# Side-chain requirements of a minibinder against a Nudix hydrolase domain

The target is a Nudix hydrolase domain-containing protein, from a family whose members typically cleave nucleoside diphosphate derivatives.

Target sequence: MDFRIAAYGVIIRDGRILLSHWNEHGRNGWTLPGGGLEGAENPSQTAIREIFEETGYHAGLEVLLGIDNHIIAAHSRQPGAAGRPLNTIRVVYRAHIISGELAHERGGSSDEARWVPLEELKSLKTVELVRIGLALNETRPPNGILIER

The site spans strands, helices and loops. It offers nonpolar surface at Trp22, Ile72 and Val127, acidic groups at Glu24, Glu50, Glu53 and Glu54, and basic groups at Arg4 and Arg27. The binder has 70 residues and meets this site with three helices, the second making most of the contacts.

Starting design: LSEADERALDSRDFVDEHLWAIKEFRQRIRKIKRELGADSPAGLAAMRQARRDFDALYAEHVREYLAAVR

Predicted complex (target, then binder):
Amino acid sequence: MDFRIAAYGVIIRDGRILLSHWNEHGRNGWTLPGGGLEGAENPSQTAIREIFEETGYHAGLEVLLGIDNHIIAAHSRQPGAAGRPLNTIRVVYRAHIISGELAHERGGSSDEARWVPLEELKSLKTVELVRIGLALNETRPPNGILIER
Amino acid sequence: LSEADERALDSRDFVDEHLWAIKEFRQRIRKIKRELGADSPAGLAAMRQARRDFDALYAEHVREYLAAVR
């Protein structure tokens, strides 16, 4: 079992959530801005860096919402990780925008970040992390564990 | 691909795994650009290899996923 730590931001403003969009091989979807730790970063530094890289915004972190994990099967990993699934530890923060401007307006990448009205989320192809992040933000469990019944 | 196969590849389960792979690929590209340079011969070669690795992973992921759902 290999391990990876990733950090993400739930950023909500004026009834809209900031999401990242990806499109490859004719498939697409929406996820929270964020990604994996690099070098000697802690998760807060990772979240701030990845939010900037994916959205163009400099973010401030308000609170830790929770920590979960997601198992990536061995066959879904890059070549060379033979026989070892990946346990991705996902650290989720509530965050806000300090400064900057939306990246897709700054020069056109195939990557896209967008403020999505919360009421439009059910019509979008979102990964489960978006649902988890929103549920953590709504329920604010004191141990950071989302319990759903 | 059959209609059933197309529906399986549009499922939330497949989308979740595919989007993770895309984020990993794009993070790898950003790291290559930062460390080797976007226009250097070494950077260009590393980015081409990253694309090949990602495309091969996608093809394998499609085959394995469709086999699992029949």

All structures and binding effects described here come from computation, and none is an experimental observation. Each variant is built on the working design, the best ranked up to that point, and compared with it. Mutation labels always refer to the binder.

## 1. D16E/R26Q/A46G

The variant D16E/R26Q/A46G ranks far lower than the starting design. It has no reliably predicted binding position, so only the original contacts can be examined. On the binder's second helix, Asp16 rests against target Val127, while Arg26 lies on target Trp22 and forms salt bridges with Glu24 and Asp111. Glutamine cannot supply that charge, and glycine at position 46, away from the interface, may destabilize the third helix. Either could contribute to the loss.

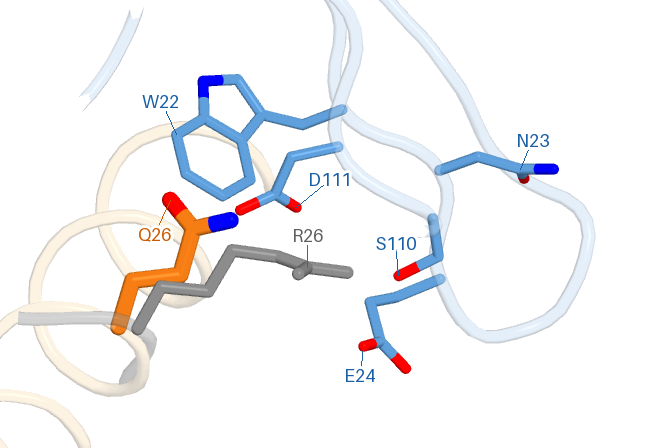
R26Q, overlaid on the earlier pose near target Trp22, Glu24 and Asp111, with the old side chain gray, the new one orange and target residues blue. Here and below, any dashes link polar atoms that lie close in one sampled model; the discussion ignores those that don't recur across predictions.

## 2. L9G

L9G is predicted to weaken binding greatly. Leu9, in the binder's first helix, lies against target Arg27, and with glycine the complex can no longer be modelled with confidence. Glycine removes the nonpolar surface and favors helices poorly, so the cost may come from packing, helix stability or both.

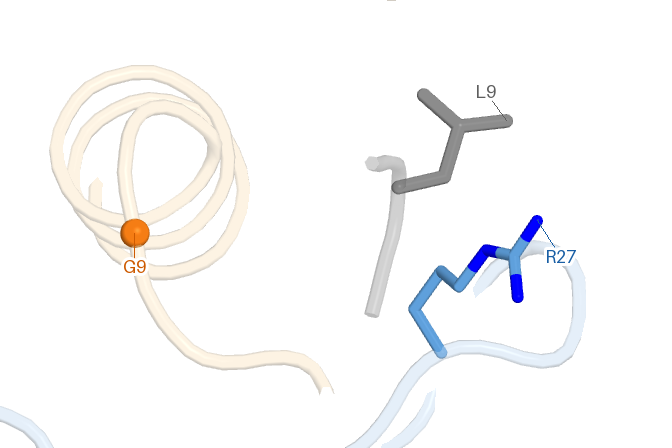
L9G, overlaid on the earlier pose beside target Arg27.

## 3. D16E

With D16E alone, the ranking is essentially unchanged, and the mutation is not kept. Like aspartate, the binder's Glu16 touches target Val127 and hydrogen-bonds to the backbone of Glu128, and its longer side chain also packs against Glu128. This tolerance suggests that the loss in variant 1 involves R26Q, A46G or both.

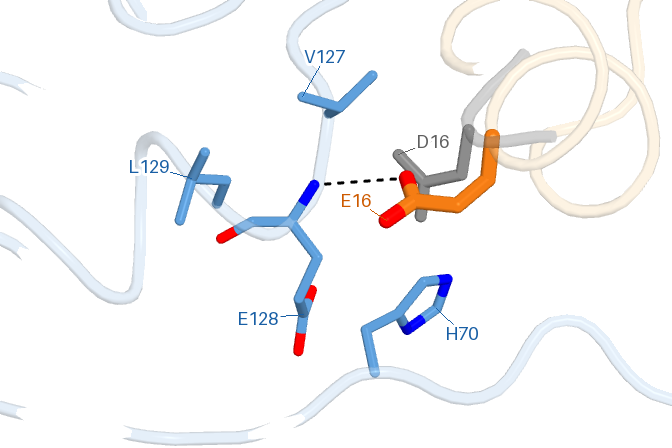
D16E among target His70, Val127, Glu128 and Leu129.

## 4. R26F/D53F/Y58S

R26F/D53F/Y58S comes out far behind in the prediction. No dependable arrangement of the complex emerges. Phenylalanine at binder position 26 could still cover target Trp22 but cannot pair with Glu24 or Asp111. In the third helix, serine removes the ring with which binder Tyr58 meets target His25, whereas binder Asp53 has no lasting contact to lose. The individual effects cannot be separated.

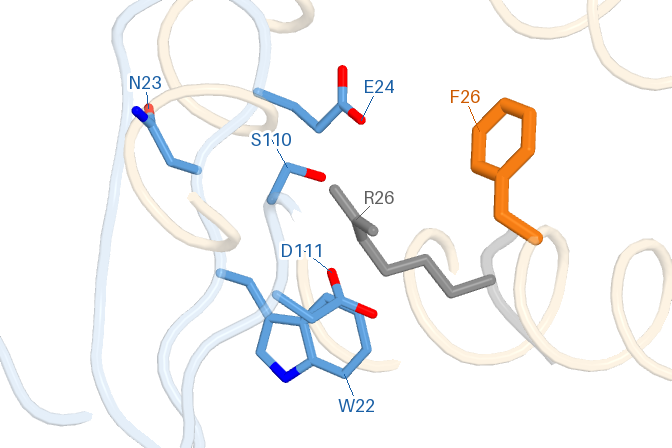
R26F, overlaid on the earlier pose near target Trp22, Glu24 and Asp111.

## 5. D10E/K23S/R28K

D10E/K23S/R28K ranks about level with the working design, which is retained. Binder Glu10 keeps the salt bridge to target Arg27 but not the one to Lys125. Ser23 gives up lysine's links to target Glu54 and the Gly34 backbone, and Lys28 loses a marginal contact with target Gln78. Meanwhile, binder Arg12 exchanges a hydrogen bond to target Thr126 for a salt bridge with Glu128. Either the lost contacts are worth little or this gain offsets them.

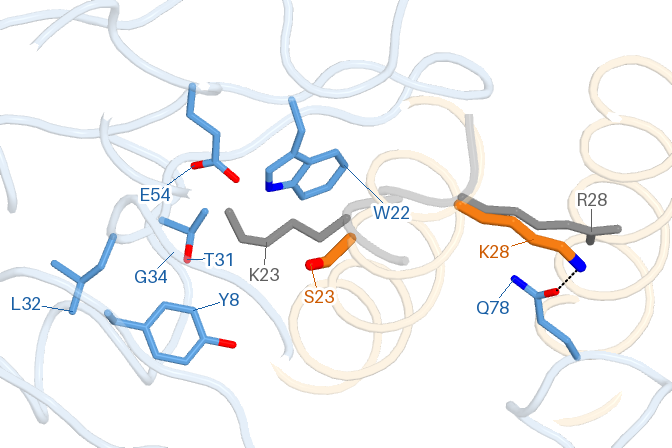
K23S and R28K, with target Gly34, Glu54 and Gln78.

## 6. R51D/D55I/E60A

The modelled interaction gets weaker with R51D/D55I/E60A. All three positions lie in the binder's third helix. Aspartate at 51 removes the salt bridge to target Glu24 and brings a negative charge toward that acidic residue. Ile55 replaces a hydrogen bond to target His25 with nonpolar contact, and Ala60 settles against target Pro79. New contacts elsewhere, including a hydrogen bond from binder Tyr58 to target Arg27, apparently fall short of compensating.

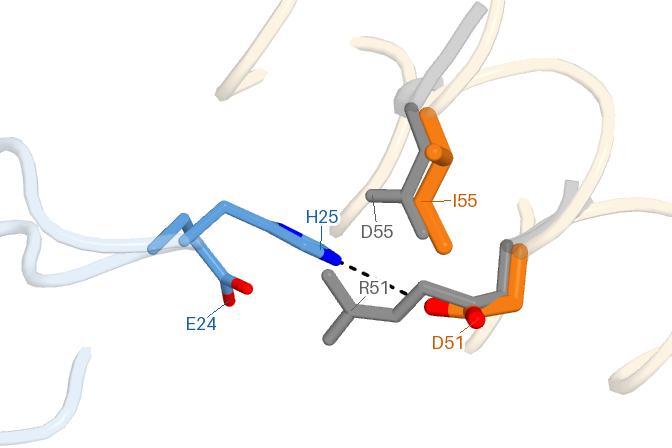
R51D and D55I beside target Glu24 and His25.

## 7. R51A

On its own, R51A ranks far lower. Alanine cannot form the salt bridge from binder Arg51 to target Glu24, and the binder's placement becomes uncertain. The single mutation shows that the arginine matters, probably through this charge pair. Variant 6 loses the same pair at less cost, perhaps because its other mutations provide some support.

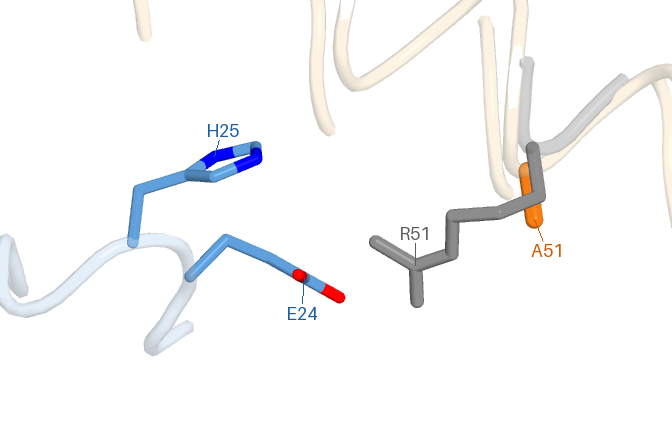
R51A, overlaid on the earlier pose near target Glu24 and His25.

## 8. F25Y/R30A/E60P

A large weakening of binding is predicted for F25Y/R30A/E60P. The model finds no convincing way to dock it. Binder Arg30 normally pairs with Glu50 and Glu53 on a target helix, which alanine cannot do. Binder Phe25 and Glu60 only graze the target, but proline at 60 could disrupt the third helix. Lost charge and a damaged fold are both plausible causes.

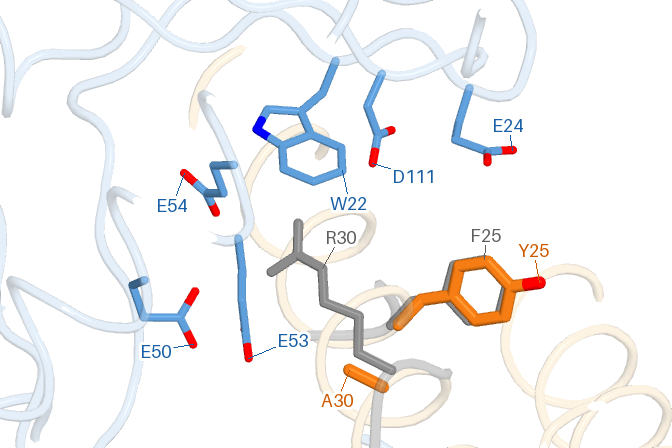
R30A and F25Y, overlaid on the earlier pose with target Glu24, Glu50 and Glu53.

## 9. L57I

L57I makes no appreciable difference to the ranking and is not adopted. In the third helix, binder Leu57 lies along target Ser76, Arg77 and Gln78, while isoleucine contacts Gln78 and Pro79. Binder Gln27 also loses its hydrogen bond to target Arg4. This stretch of the target seems to accept either shape of aliphatic side chain.

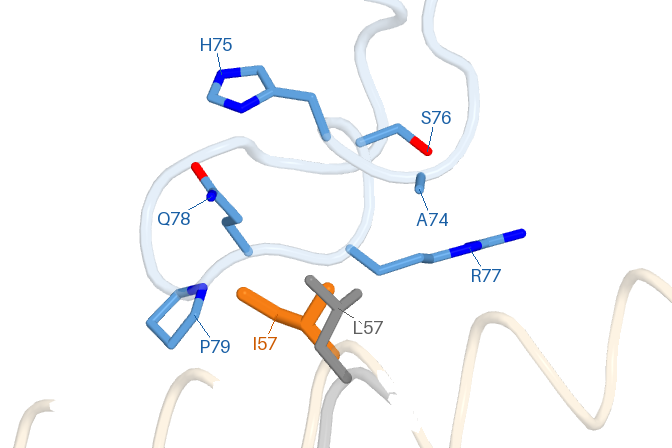
L57I against the target segment from Ala74 to Pro79.

## 10. L9V/D16N/Q27M

In the prediction, L9V/D16N/Q27M falls far behind. Its bound position is unresolved. Binder Gln27, in the second helix, hydrogen-bonds to target Arg4, Glu38 and the Gly36 backbone, a polar setting that methionine suits poorly. Valine also shortens the binder side chain facing target Arg27, and asparagine neutralizes binder position 16. No one mutation can be held responsible.

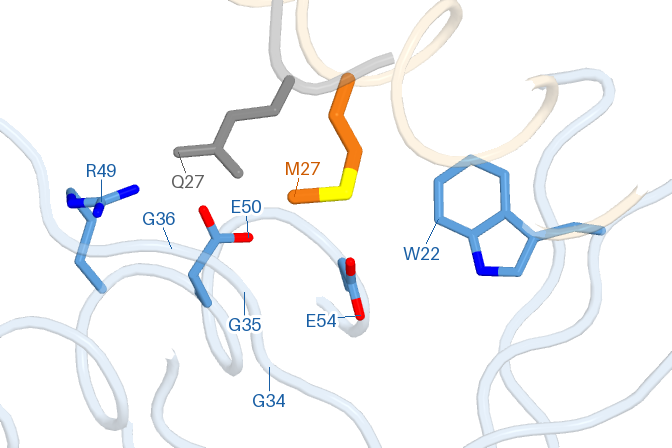
Q27M, overlaid on the earlier pose near target Gly34, Gly36 and Glu50.

## 11. R51T

With R51T, the modelled interaction gets much weaker. As with alanine, no trustworthy complex is obtained. Threonine is polar but short and uncharged, so its result supports the inference that binder position 51 needs arginine's reach and charge to engage target Glu24.

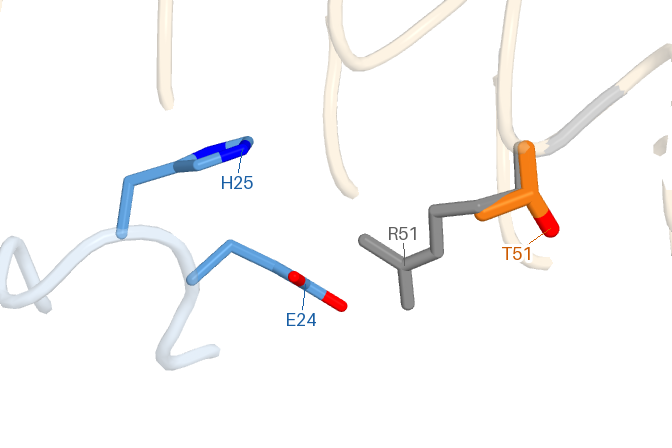
R51T, overlaid on the earlier pose near target Glu24 and His25.

## 12. W20V

W20V is predicted to strengthen binding greatly and becomes the working design. In the second helix, binder Trp20 lies against target Ile72 and Leu86. The smaller valine instead meets target Arg4, and the binder repositions. Its Arg12 leaves target Thr126 for His70 and Glu128, despite coming near the positive Arg90, and its Val15 leaves target Lys125.

In the new arrangement, binder Asp16 pairs with target Arg90 and binder Glu17 with target Arg77, and both touch Ile72. Removing the bulky ring plausibly lets the helix settle where these acidic residues find basic partners.

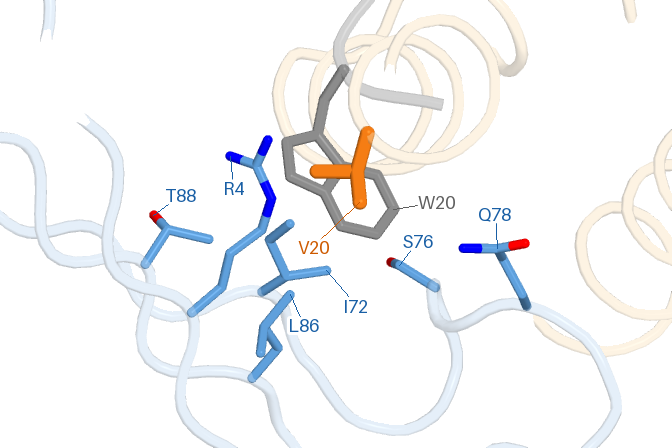
W20V, with target Arg4, Ile72 and Leu86.

## 13. E6Y

E6Y ranks far below the new working design. Glu6, in the binder's first helix, forms a salt bridge with target Arg27, which tyrosine only brushes. The binder moves again, losing the contacts of its Arg12 and Asp13 with target His70. It regains some starting contacts, including the salt bridge from its Glu24 to target Arg4. The charge pair at position 6 therefore appears to help hold the preferred arrangement.

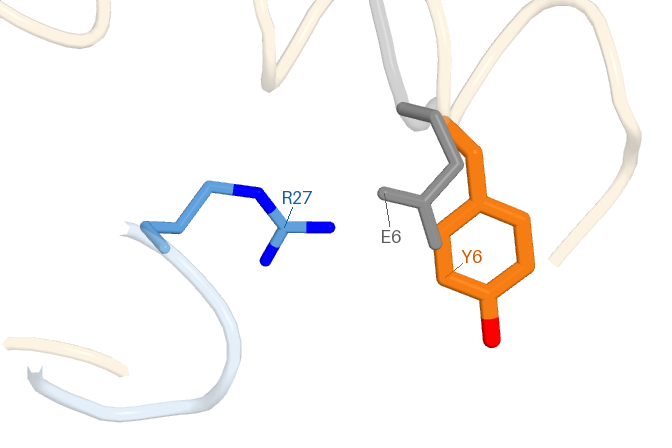
E6Y beside target Arg27.

## 14. E6F/E17R/A21D

For E6F/E17R/A21D, predicted binding is much weaker. The binder cannot be placed with confidence. Phenylalanine, like tyrosine, removes the charge facing target Arg27. Binder Glu17 pairs with target Arg77 and hydrogen-bonds to the Gln78 backbone, so arginine there would set like charges together. Binder Ala21 makes only slight contact with target Gln78. Given variant 13, the change at position 6 might be enough to explain the loss.

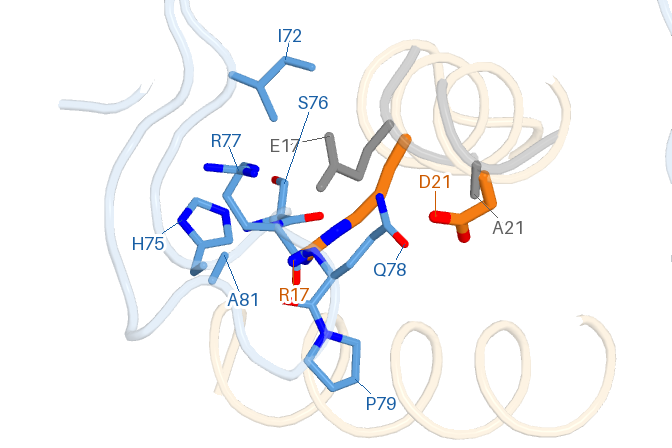
E17R and A21D, overlaid on the earlier pose near target Ile72, Arg77 and Gln78.

## 15. L9N/V20N/R30K

L9N/V20N/R30K comes out far behind the working design. No reliable model of the complex results. Asparagine replaces the nonpolar binder side chains that rest against target Arg27 and Arg4, and it is also a weak helix former. Lysine keeps the charge at binder position 30, though it may not reproduce arginine's pairing with target Glu50 and Glu53. The combination cannot show whether lysine alone is acceptable.

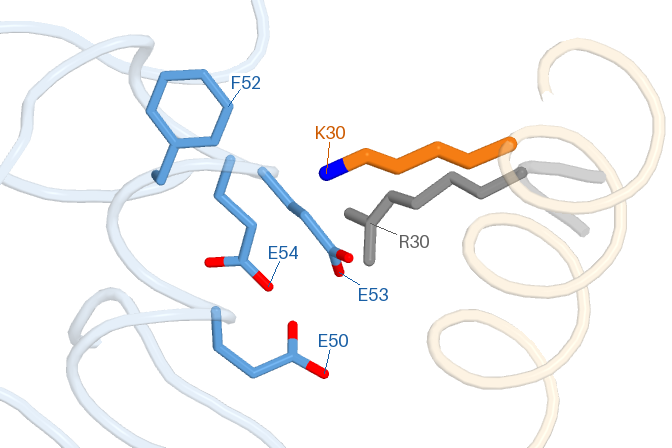
R30K, overlaid on the earlier pose near target Glu50, Glu53 and Glu54.

## 16. R12I/E17R/R30Y

The ranking drops sharply with R12I/E17R/R30Y. The prediction settles on no clear binding mode. Isoleucine shortens the binder side chain lying against target His70 and Glu128, arginine at 17 again confronts target Arg77, and tyrosine at 30 cannot form salt bridges with target Glu50 and Glu53. Together these changes probably spoil the charge complementarity along the second helix.

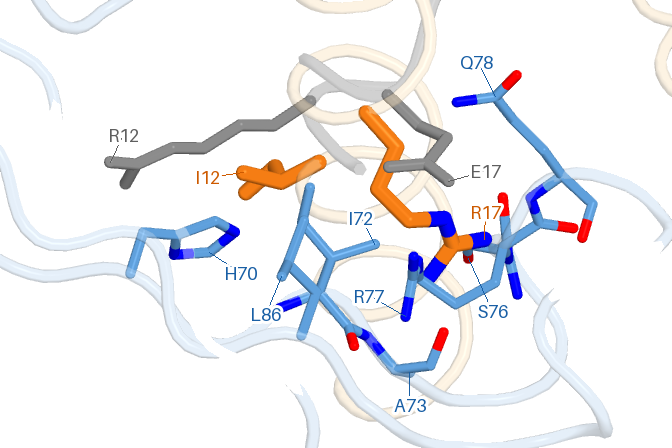
E17R and R12I, overlaid on the earlier pose near target His70, Ile72 and Arg77.

## 17. D16E/V20W/E24Q

The modelled interaction gets stronger with D16E/V20W/E24Q, which becomes the working design. Binder Glu16 keeps aspartate's contacts with target Ile72 and Arg90. Tryptophan returns to position 20, but now lies against target Arg4 and Gly36 instead of Ile72 and Leu86. Binder Gln24 has no persistent contact, where glutamate only skimmed target Gln78.

Elsewhere, binder Glu17 gains a salt bridge with target Arg4, His18 reaches target Arg27, and Gln27 hydrogen-bonds to target Glu53, while binder Arg30 loses target Glu50. The gain cannot be assigned to one mutation, but tryptophan evidently fits the new arrangement. One possibility is that neutralizing binder Glu24 removes a pairing with target Arg4 that favored the original one.

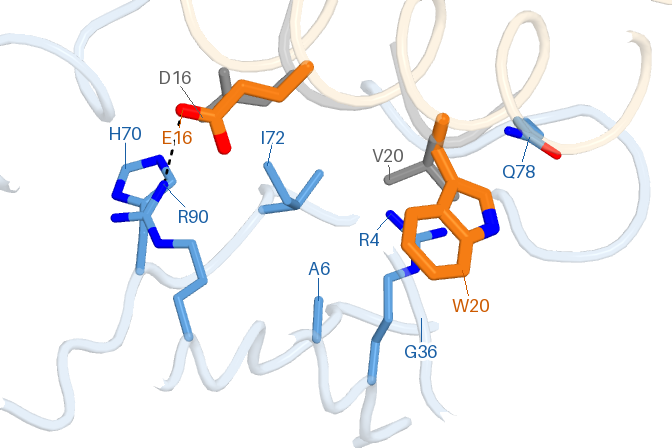
D16E and V20W, with target Arg4, Gly36, Ile72 and Arg90.

## 18. L57I

In this background, L57I leaves predicted binding about the same and is not carried forward. Both side chains contact target Pro79. Binder Arg12 gains a salt bridge with target Glu128, while binder Glu16 approaches that same acid and leaves target Ile72, and binder Arg26 loses contact with target Trp22. These changes appear to balance.

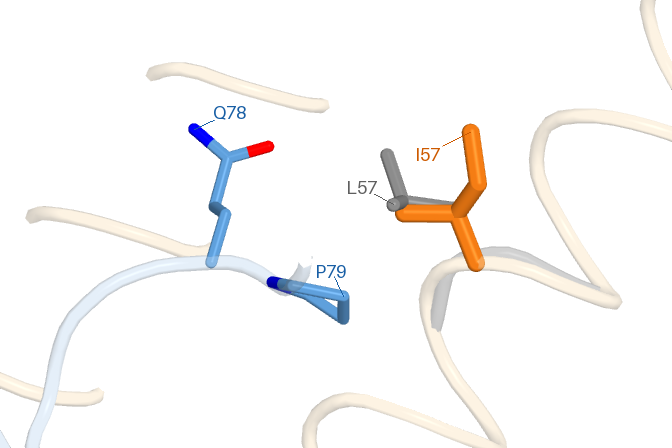
L57I beside target Gln78 and Pro79.

## 19. L9H/R26A/R51F

L9H/R26A/R51F ranks far lower than the working design. Its position on the target is poorly defined. Binder Leu9 now makes little contact with target Arg27, but alanine removes the side chain with which binder Arg26 covers target Trp22 and hydrogen-bonds to the His21 backbone. Phenylalanine at 51 cannot pair with target Glu24, a loss consistent with the earlier results at that position, although it is not isolated here.

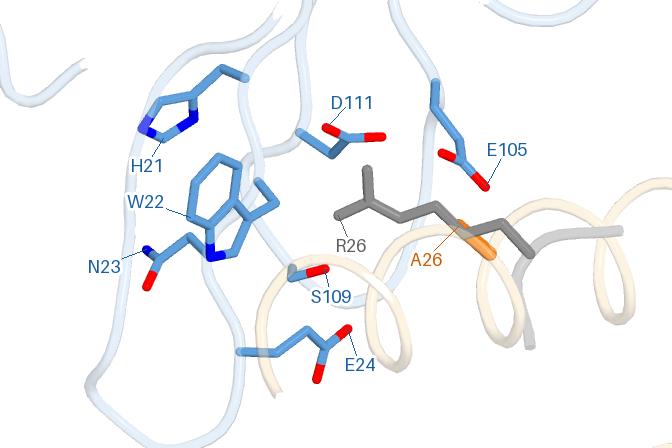
R26A, overlaid on the earlier pose near target His21, Trp22 and Glu24.

## The final design

The best design overall is variant 17, which ranks far higher than the start and has a confidently predicted interface.

Final sequence: LSEADERALDSRDFVEEHLWAIKQFRQRIRKIKRELGADSPAGLAAMRQARRDFDALYAEHVREYLAAVR

Because position 20 returns to tryptophan, the net change is only D16E/E24Q. D16E alone is neutral in the starting design, which points to E24Q or the pair, although E24Q is never examined alone.

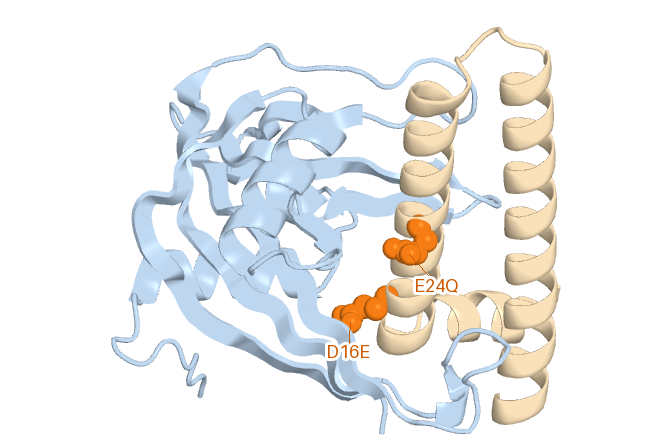
The final complex, with the target pale blue, the binder pale orange and side chains that differ from the start as orange spheres.

## What the target wants from a binder

The predictions favor a binder that matches the target's scattered charges. Single mutations give the firmest support to an acid at position 6 facing target Arg27, arginine at 51 facing target Glu24, and leucine over glycine at 9. In the preferred arrangement, binder Glu16 pairs with target Arg90, and binder Glu17 with target Arg4 and Arg77. Binder Arg26 covers target Trp22, and binder Arg30 pairs with target Glu53. Positions 17, 26 and 30 are mutated only in combination, so their importance is less certain.

Nonpolar contacts complete the modelled interface: valine or tryptophan at 20 against target Arg4, depending on the surrounding sequence, leucine or isoleucine at 57 against target Pro79, and aromatic rings at 54 and 58 against target His25. The best design has a neutral residue at 24.

The predictions disfavor uncharged replacements at 6 and 51 and, more tentatively, a positive charge at 17, loss of arginine at 26 or 30, and glycine or proline within the helices.